# Nanobody substitutions at the interface with a YchJ family protein

The target was a YchJ family metal-binding protein from an unclassified Thiomicrorhabdus.

Target sequence: MIDEQECDCGSGKSFTECCGPILAGKKVAESAEALMRSRYCAFKRKNESYLLASWANETRPESIEFTPDLEWVKLQINGRKMGRKKDSEGWVTFVAHYRMGQSGLTGYLHEKSYFRKEADGLWRYVDGEVKSS

Starting nanobody, numbered sequentially like the target: EVQLQASGGGLVQAGGSLRLSCAASGSLSSDSPVAWYRQSPGKERELVAKSEYDKTYYADSVKGRFTISNDAAKNTVDLQMNSLKPEDTAVYYCNAVVLLNSRGWQSLKLVWGQGTQVTVSS

Predicted structure:
């Protein structure tokens, strides 16, 4: 029997013990970092409904256009400011590495993301400062 | 709308040099991943060189003769081609990964453009 795969978010935990239950709605993300990790996994899986549901209403796009042939290959958390269970807002700085299958080009996306715990007690993504290299 | 354009081609004698540039219709970040390809008539398109952050890669057929570099002032990625041979004759293309906007994830796009003809006479 093959063991369960590690979560793509790089936490070191299995998917079913990390982002899986969050994506499935069985658990809520209890920190900005946990939400960010779950959203990375959702982007990798092209899970539009989860991404939109975890987005703050005032910044939520109408839909998400996933880039063809883009593969997310690694997530690295570089910093955090607030975003703990007791906080009402938080920032997470990270680098997400990608590969474009058609060309074989690789690069990374750097973002400082802002999150807010809304009135319903749920963390949501608001916006971020994004750069690519 | 973002389109890439490779430029700088032309006719050159064997042993000569040319410098190609890859630019977007808007601006192209000097940090954008860029690849150069070429295609000769009747042949498959082949990768020539690519620039990824601080790494470069060259096909064996051009290693030591071609150099990829960034021009941050013009927001182009250039391909310097030295010691050109008749077999380097081809249409040269570039593509790049660009960030179309800063509204979040998945705004990365792979963009191609029209090529530039390089002809190396014997």
């Amino acid at each position: 029997m093959i063991d369960e795969q590690e979560c793509d978010c790089g936490s070191g935990k299995s998917f079913t013990e990390c982002c899986g239950p969050i994506l499935a709605g069985k658990k809520v993300a209890e920190s900005a970092e946990a939400l960010m990790r779950s959203r990375y996994c959702a982007f990798k899986r092209k899970n539009e409904s989860y991404l939109l549901a975890s987005w703050a209403n005032e910044t939520r796009p109408e839909s998400i256009e996933f880039t063809p042939d883009l593969e997310w290959v690694k997530l690295q958390i570089n910093g955090r400011k607030m975003g703990r269970k007791k906080d009402s807002e938080g920032w997470v700085t990270f680098v997400a590495h990608y590969r474009m299958g058609q060309s074989g080009l690789t690069g990374y996306l750097h973002e400082k993301s802002y999150f807010r715990k809304e009135a319903d007690g749920l963390w949501r993504y608001v916006d971020g400062e994004v750069k690519s290299s | 709308e973002v389109q890439l354009q490779a430029s700088g081609g032309g006719l050159v004698q064997a042993g000569g040099s040319l410098r190609l540039s890859c630019a977007a219709s808007g601006s192209l970040s000097s940090d954008s991943p860029v690849a150069w390809y070429r295609q000769s008539p009747g042949k498959e398109r082949e990768l020539v060189a690519k620039s990824e952050y601080d790494k470069t890669y060259y096909a064996d057929s051009v290693k030591g003769r071609f150099t990829i570099s960034n021009d941050a002032a013009k927001n182009t990625v250039d391909l310097q081609m030295n010691s050109l041979k008749p077999e380097d004759t081809a249409v040269y293309y570039c593509n790049a990964v660009v960030l179309l906007n800063s509204r979040g994830w998945q705004s990365l796009k792979l963009v191609w453009g029209q090529g530039t003809q390089v002809t190396v006479s014997s």

All structures and changes in binding described here came from calculation, not experiment.

## E52D + Y53S

In the binder's CDR2, E52 hydrogen-bonded to the backbone and side chain of target T106, while Y53 lay against target Y108. The variant with both residues shortened was a better predicted binder and became the parent.

D52 kept the hydrogen bonds and also touched target L105. S53 still met Y108 but now bonded to T106, including backbone to backbone, and the backbone of binder D54 joined in. Binder Q106 lost its bond to target T67. The smaller side chains probably let CDR2 settle against the target strand, though neither substitution was tested alone.

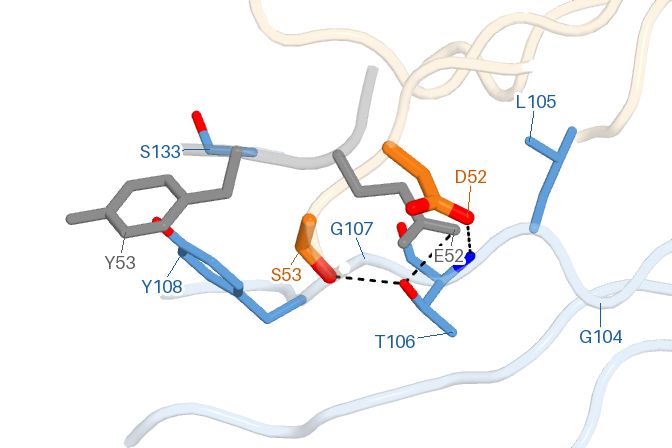
E52D + Y53S beside target L105, T106 and Y108, with old side chains gray, new ones orange and target residues blue. The close-ups each come from a single predicted structure, whose polar contacts are dashed; some don't hold up in repeat predictions, and the text doesn't count them.

## P33F + L110M

Binder P33, in CDR1, rested on target L105, and L110, in CDR3, on target M100. The calculation strongly disfavored this pair of substitutions, and the parent was retained.

No reliable binding arrangement emerged. A phenyl ring may have been too bulky for the proline's place, but the flexible methionine could also have been responsible.

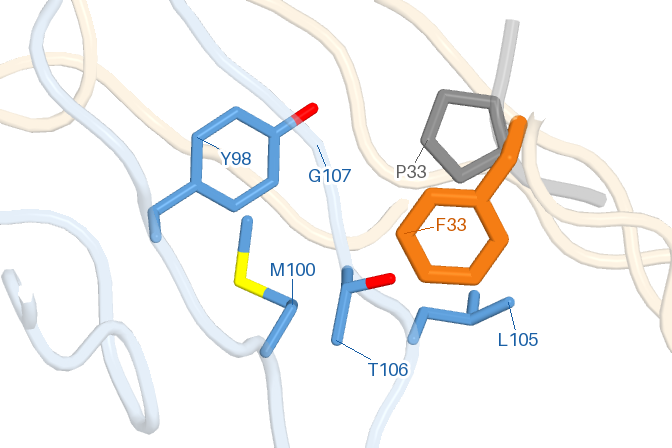
P33F near target Y98, M100 and L105, with the variant laid onto the parent's pose.

## D31M

D31 in CDR1 lay against S133, the target's last residue. With methionine here, the design ranked lower and was set aside.

M31 found no lasting partner, and binder D52 and V97 lost touch with target L105, as did binder S53 with target Y108. The short polar aspartate may have helped seat the neighboring loops.

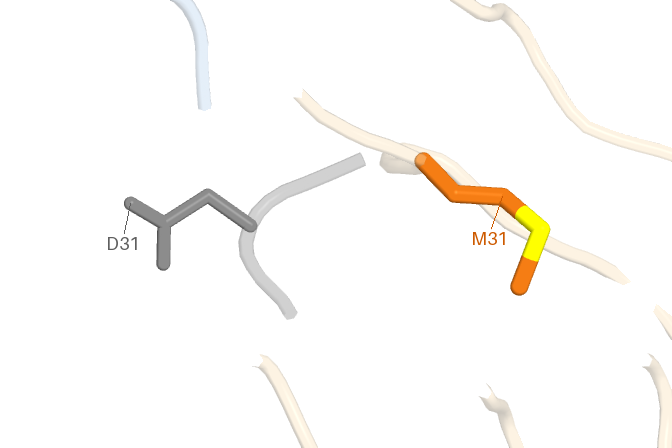
D31M with the parent laid onto the new pose, and no target residue close enough to be drawn.

## P33Y + V97R

Binder P33 shared target L105 with V97 of CDR3, which also contacted target Y98 and M100. Introducing tyrosine and arginine gave a much poorer predicted binder, so neither was kept.

The complex could not be modelled with confidence. Crowding by the ring or a charge on this hydrophobic patch could each account for the result.

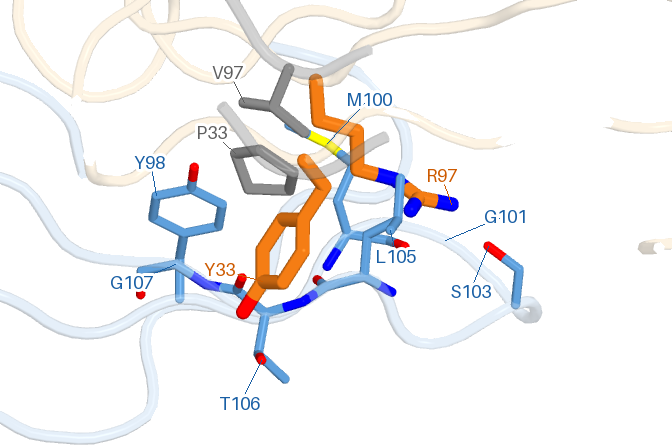
P33Y + V97R near target Y98, M100 and L105, with the variant laid onto the parent's pose.

## S107V

S107 in CDR3 had no consistent contact with the target. Valine was predicted to be helpful and was carried forward.

V107 only grazed target E65 and T67, but binder W105 moved from target Y40, F43 and W72 to W55, P61 and I64. The benefit may therefore have been indirect, with the β-branched valine favoring a different loop shape.

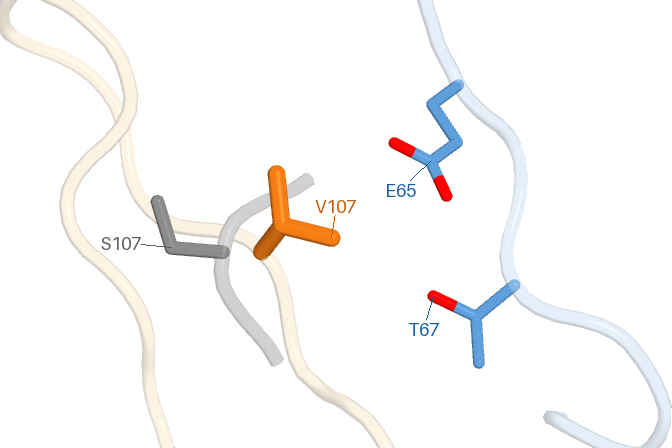
S107V beside target E65 and T67.

## L110I

Binder L110 leaned on target M100. Its isomer isoleucine ranked far lower, leaving the parent in place.

I110 still reached M100, but binder W105 left target W55 and P61 for Y40 and F43, and binder D54 lost its backbone bond to target T106. Branching closer to the backbone may have disturbed CDR3, although the local contact did not explain so large a penalty.

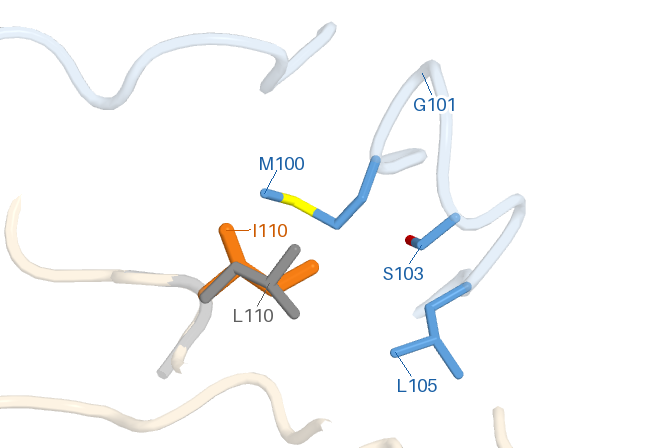
L110I near target M100, S103 and L105.

## K50N + L108Y

K50 in CDR2 bonded to the backbone of target S103 and touched L105. L108 in CDR3 nestled against target L70, W72 and Y98, its backbone bonded to T67. Together, the substitutions were predicted to be very harmful and were dropped.

N50 lacked the S103 bond. The new tyrosine kept the leucine's contacts and added target L109, but the binder shifted, and its S53 and D54 lost bonds to target T106. New bonds elsewhere evidently did not compensate. Either asparagine's shorter reach or tyrosine's bulk might have caused the shift.

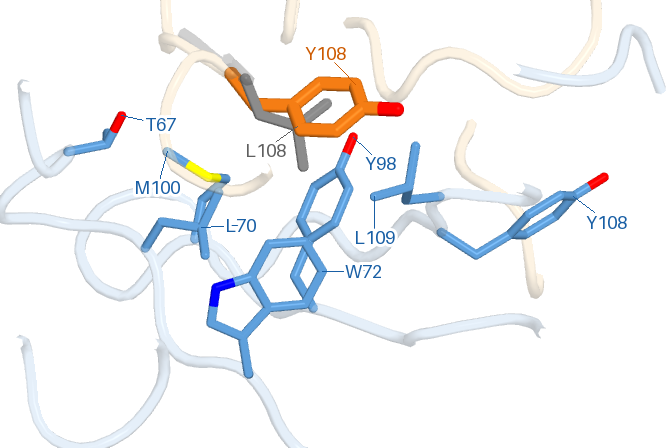
L108Y among target L70, W72, Y98 and L109.

## P33G

In the parent, binder P33 sat against target L105 and T106. Glycine made a far poorer predicted binder, and proline stayed.

G33 merely brushed the target, the binder moved, and its S53 lost bonds to the T106 backbone. Since the variants with aromatic residues here had also fared badly, the site probably suited proline's compact, rigid ring.

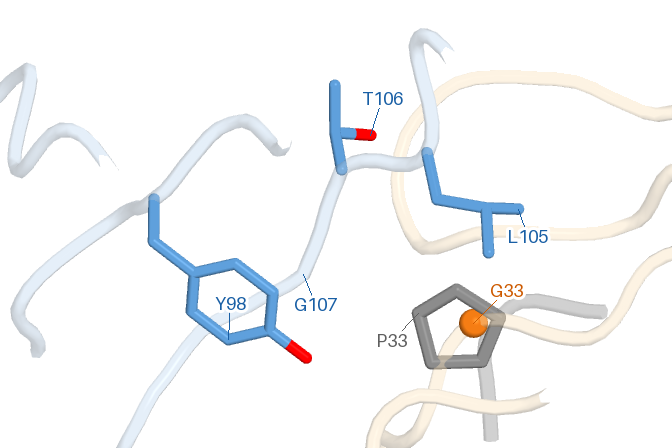
P33G near target Y98, L105 and T106.

## D52V

Binder D52 touched target L105 and hydrogen-bonded to T106. Valine was heavily disfavored by the calculation and was not adopted.

V52 made only glancing contact with T106. Binder S53 also lost its bonds to that residue, gaining one to target Y108. The carboxylate, present in both glutamate and aspartate, apparently anchored a network that a nonpolar side chain could not sustain.

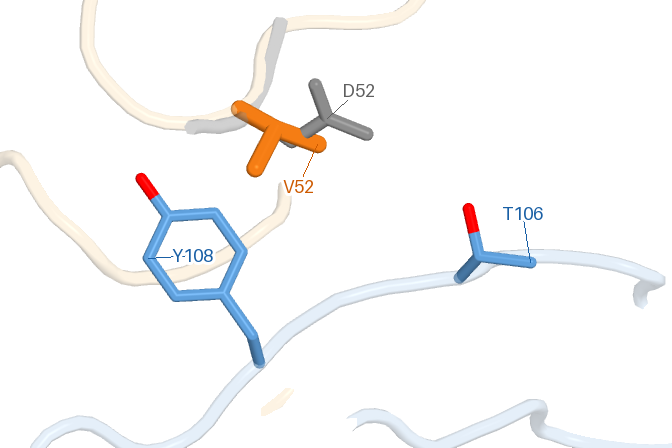
D52V near target T106 and Y108, with the parent laid onto the new pose.

## V97T

Binder V97 sat on the patch formed by target Y98, M100 and L105. Despite a nearly identical shape, threonine ranked much lower, so valine remained.

T97 gained a hydrogen bond to Y98 but lost contact with L105. That bond probably did not repay the cost of stripping water from a hydroxyl in hydrophobic surroundings.

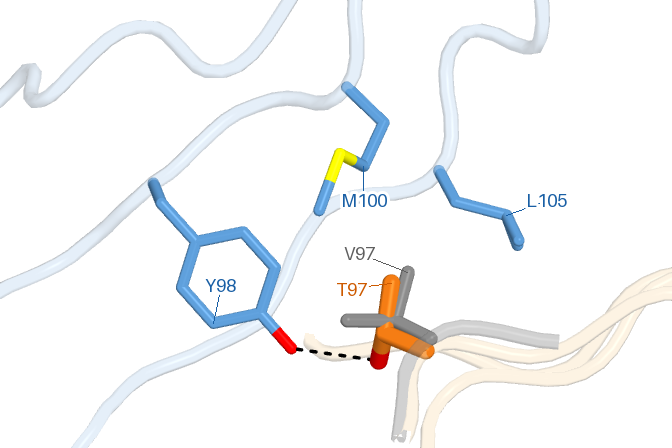
V97T against target Y98, M100 and L105.

## D54E + K109G

Binder D54 lay against target T106 and bonded to it through its backbone, while K109 in CDR3 formed a salt bridge with target E65. The calculation strongly disfavored this variant, and the parent stood.

E54 touched T106 without the bond, G109 could form no salt bridge, and binder W105 left target W55, P61 and I64. Either lost polar link, or the flexibility of glycine, could have mattered.

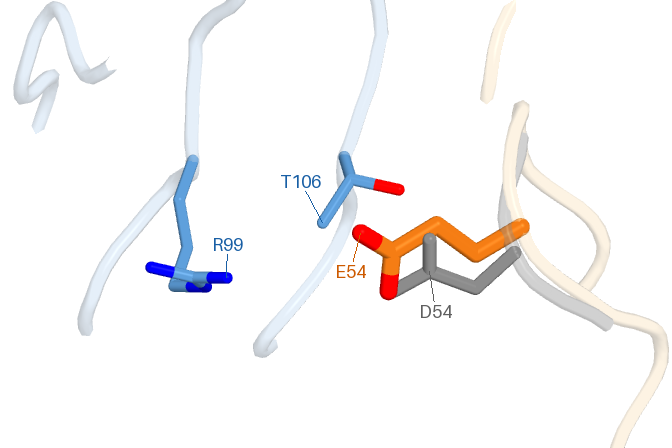
D54E near target R99 and T106.

## T56I + W105V

T56 in CDR2 made no persistent target contact, whereas W105 in CDR3 touched target W55, P61 and I64. The double substitution ranked higher and became the parent.

I56 likewise stayed clear of the target. V105 kept the W55 and P61 contacts, and binder S102 gained a hydrogen bond to target E65. Valine may have fitted more easily than the tryptophan, whose position had varied between models, but a contribution from I56 could not be excluded.

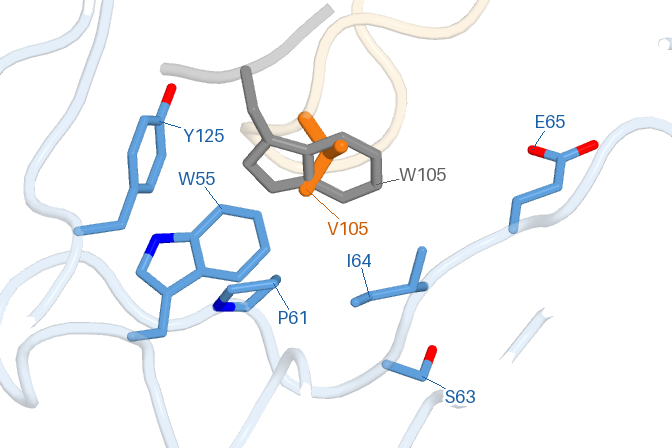
W105V near target W55, P61, I64 and E65.

## L100E + Q106N

Within CDR3, L100 had no regular partner, and Q106 touched target V130. The substitutions were predicted to be harmless but offered no gain, and were not kept.

E100 remained unengaged and N106 still met V130, suggesting that both positions were peripheral.

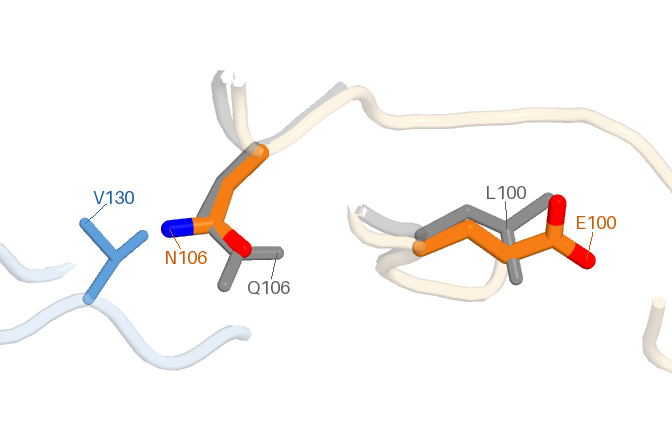
L100E + Q106N, with target V130.

## L108V

Binder L108 contacted target L70, W72, Y98 and L109, with a backbone bond to T67. Shortening it produced a poorer predicted binder, and leucine was retained.

V108 kept these contacts except L109, while binder Y37, L47 and K50 lost their interactions with target S103. Valine probably underfilled the site and altered how the binder sat.

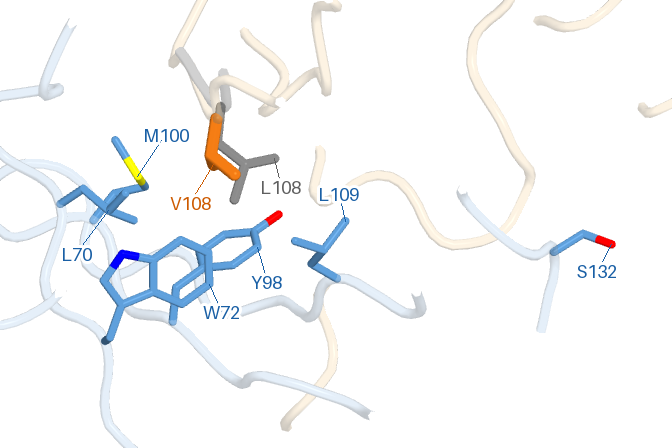
L108V among target L70, W72, Y98 and L109.

## S53D + S102G

Binder S53 hydrogen-bonded to target T106 and touched Y108, while binder S102 bonded to target E65. Replacing both serines was predicted to be harmful, so the parent was unchanged.

Of the bonds at position 53, only the backbone-to-backbone one survived. G102 lost E65, and the contacts of binder Y37, L47 and K50 with target S103 disappeared. Either missing hydroxyl might have accounted for the decline.

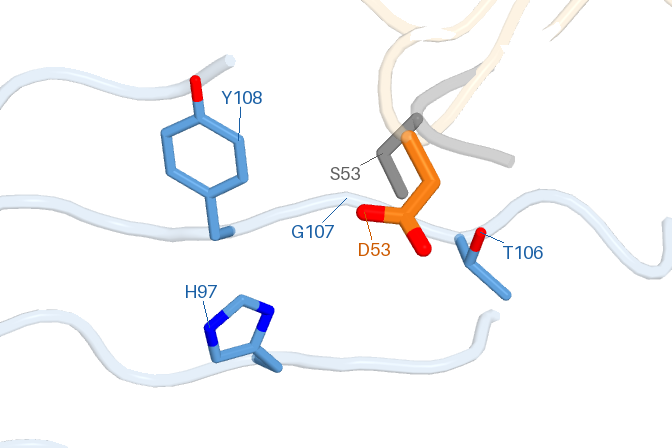
S53D near target H97, T106 and Y108.

## S32N + Q106N

S32 in CDR1 had no stable target contact, and binder Q106 rested on target V130. This variant ranked about level with the parent and was not carried forward.

N32 found no partner and N106 again preserved the V130 contact, consistent with some tolerance at both positions.

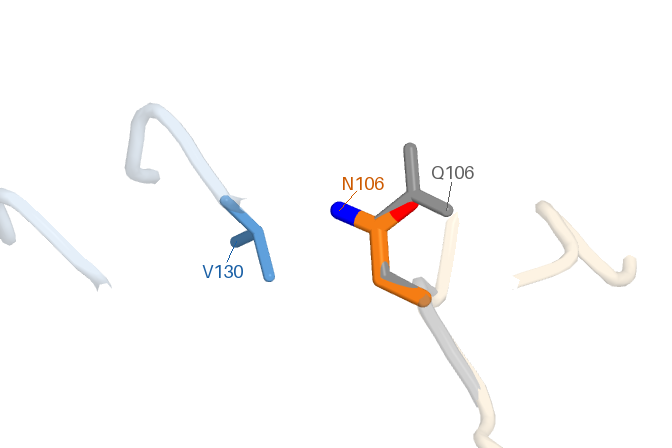
Q106N beside target V130.

## What the target favored

The best design carried E52D + Y53S + T56I + W105V + S107V. It was a far better predicted binder than the starting nanobody, with a confidently modelled interface.

Final sequence: EVQLQASGGGLVQAGGSLRLSCAASGSLSSDSPVAWYRQSPGKERELVAKSDSDKIYYADSVKGRFTISNDAAKNTVDLQMNSLKPEDTAVYYCNAVVLLNSRGVQVLKLVWGQGTQVTVSS

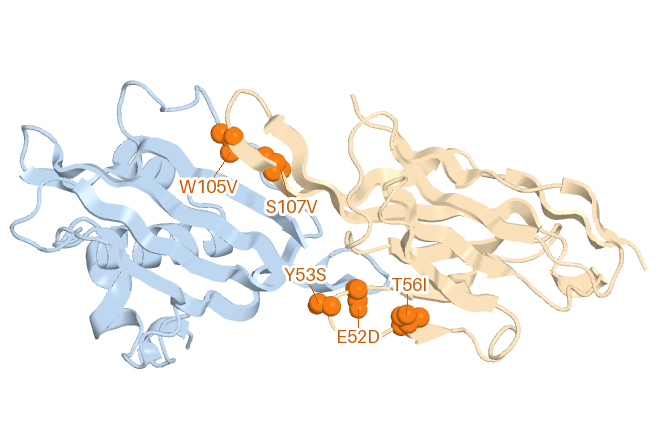
The final complex, with the target pale blue, the binder pale orange and side chains that differed from the start as orange spheres.

The predictions favored short polar residues in CDR2, with binder D52, S53 and D54 hydrogen-bonding to target T106. Beside them, the hydrophobic surface around target Y98, M100 and L105 suited proline at binder position 33, valine at 97 and leucine at 110. Another leucine, at 108, fitted against target L70, W72 and Y98.

Around this core, the calculations supported aspartate at binder position 31 and valine at 107. The favored design also placed V105 against target W55 and P61, K50 at target S103, and S102 and K109 at target E65, though these were changed only in pairs. Binder positions 32, 100 and 106 tolerated the polar replacements tried.

The changes to avoid, by these predictions, were removing the carboxylate at binder position 52, adding polarity at 97, replacing P33, and altering the length or branching of the leucines at 108 and 110.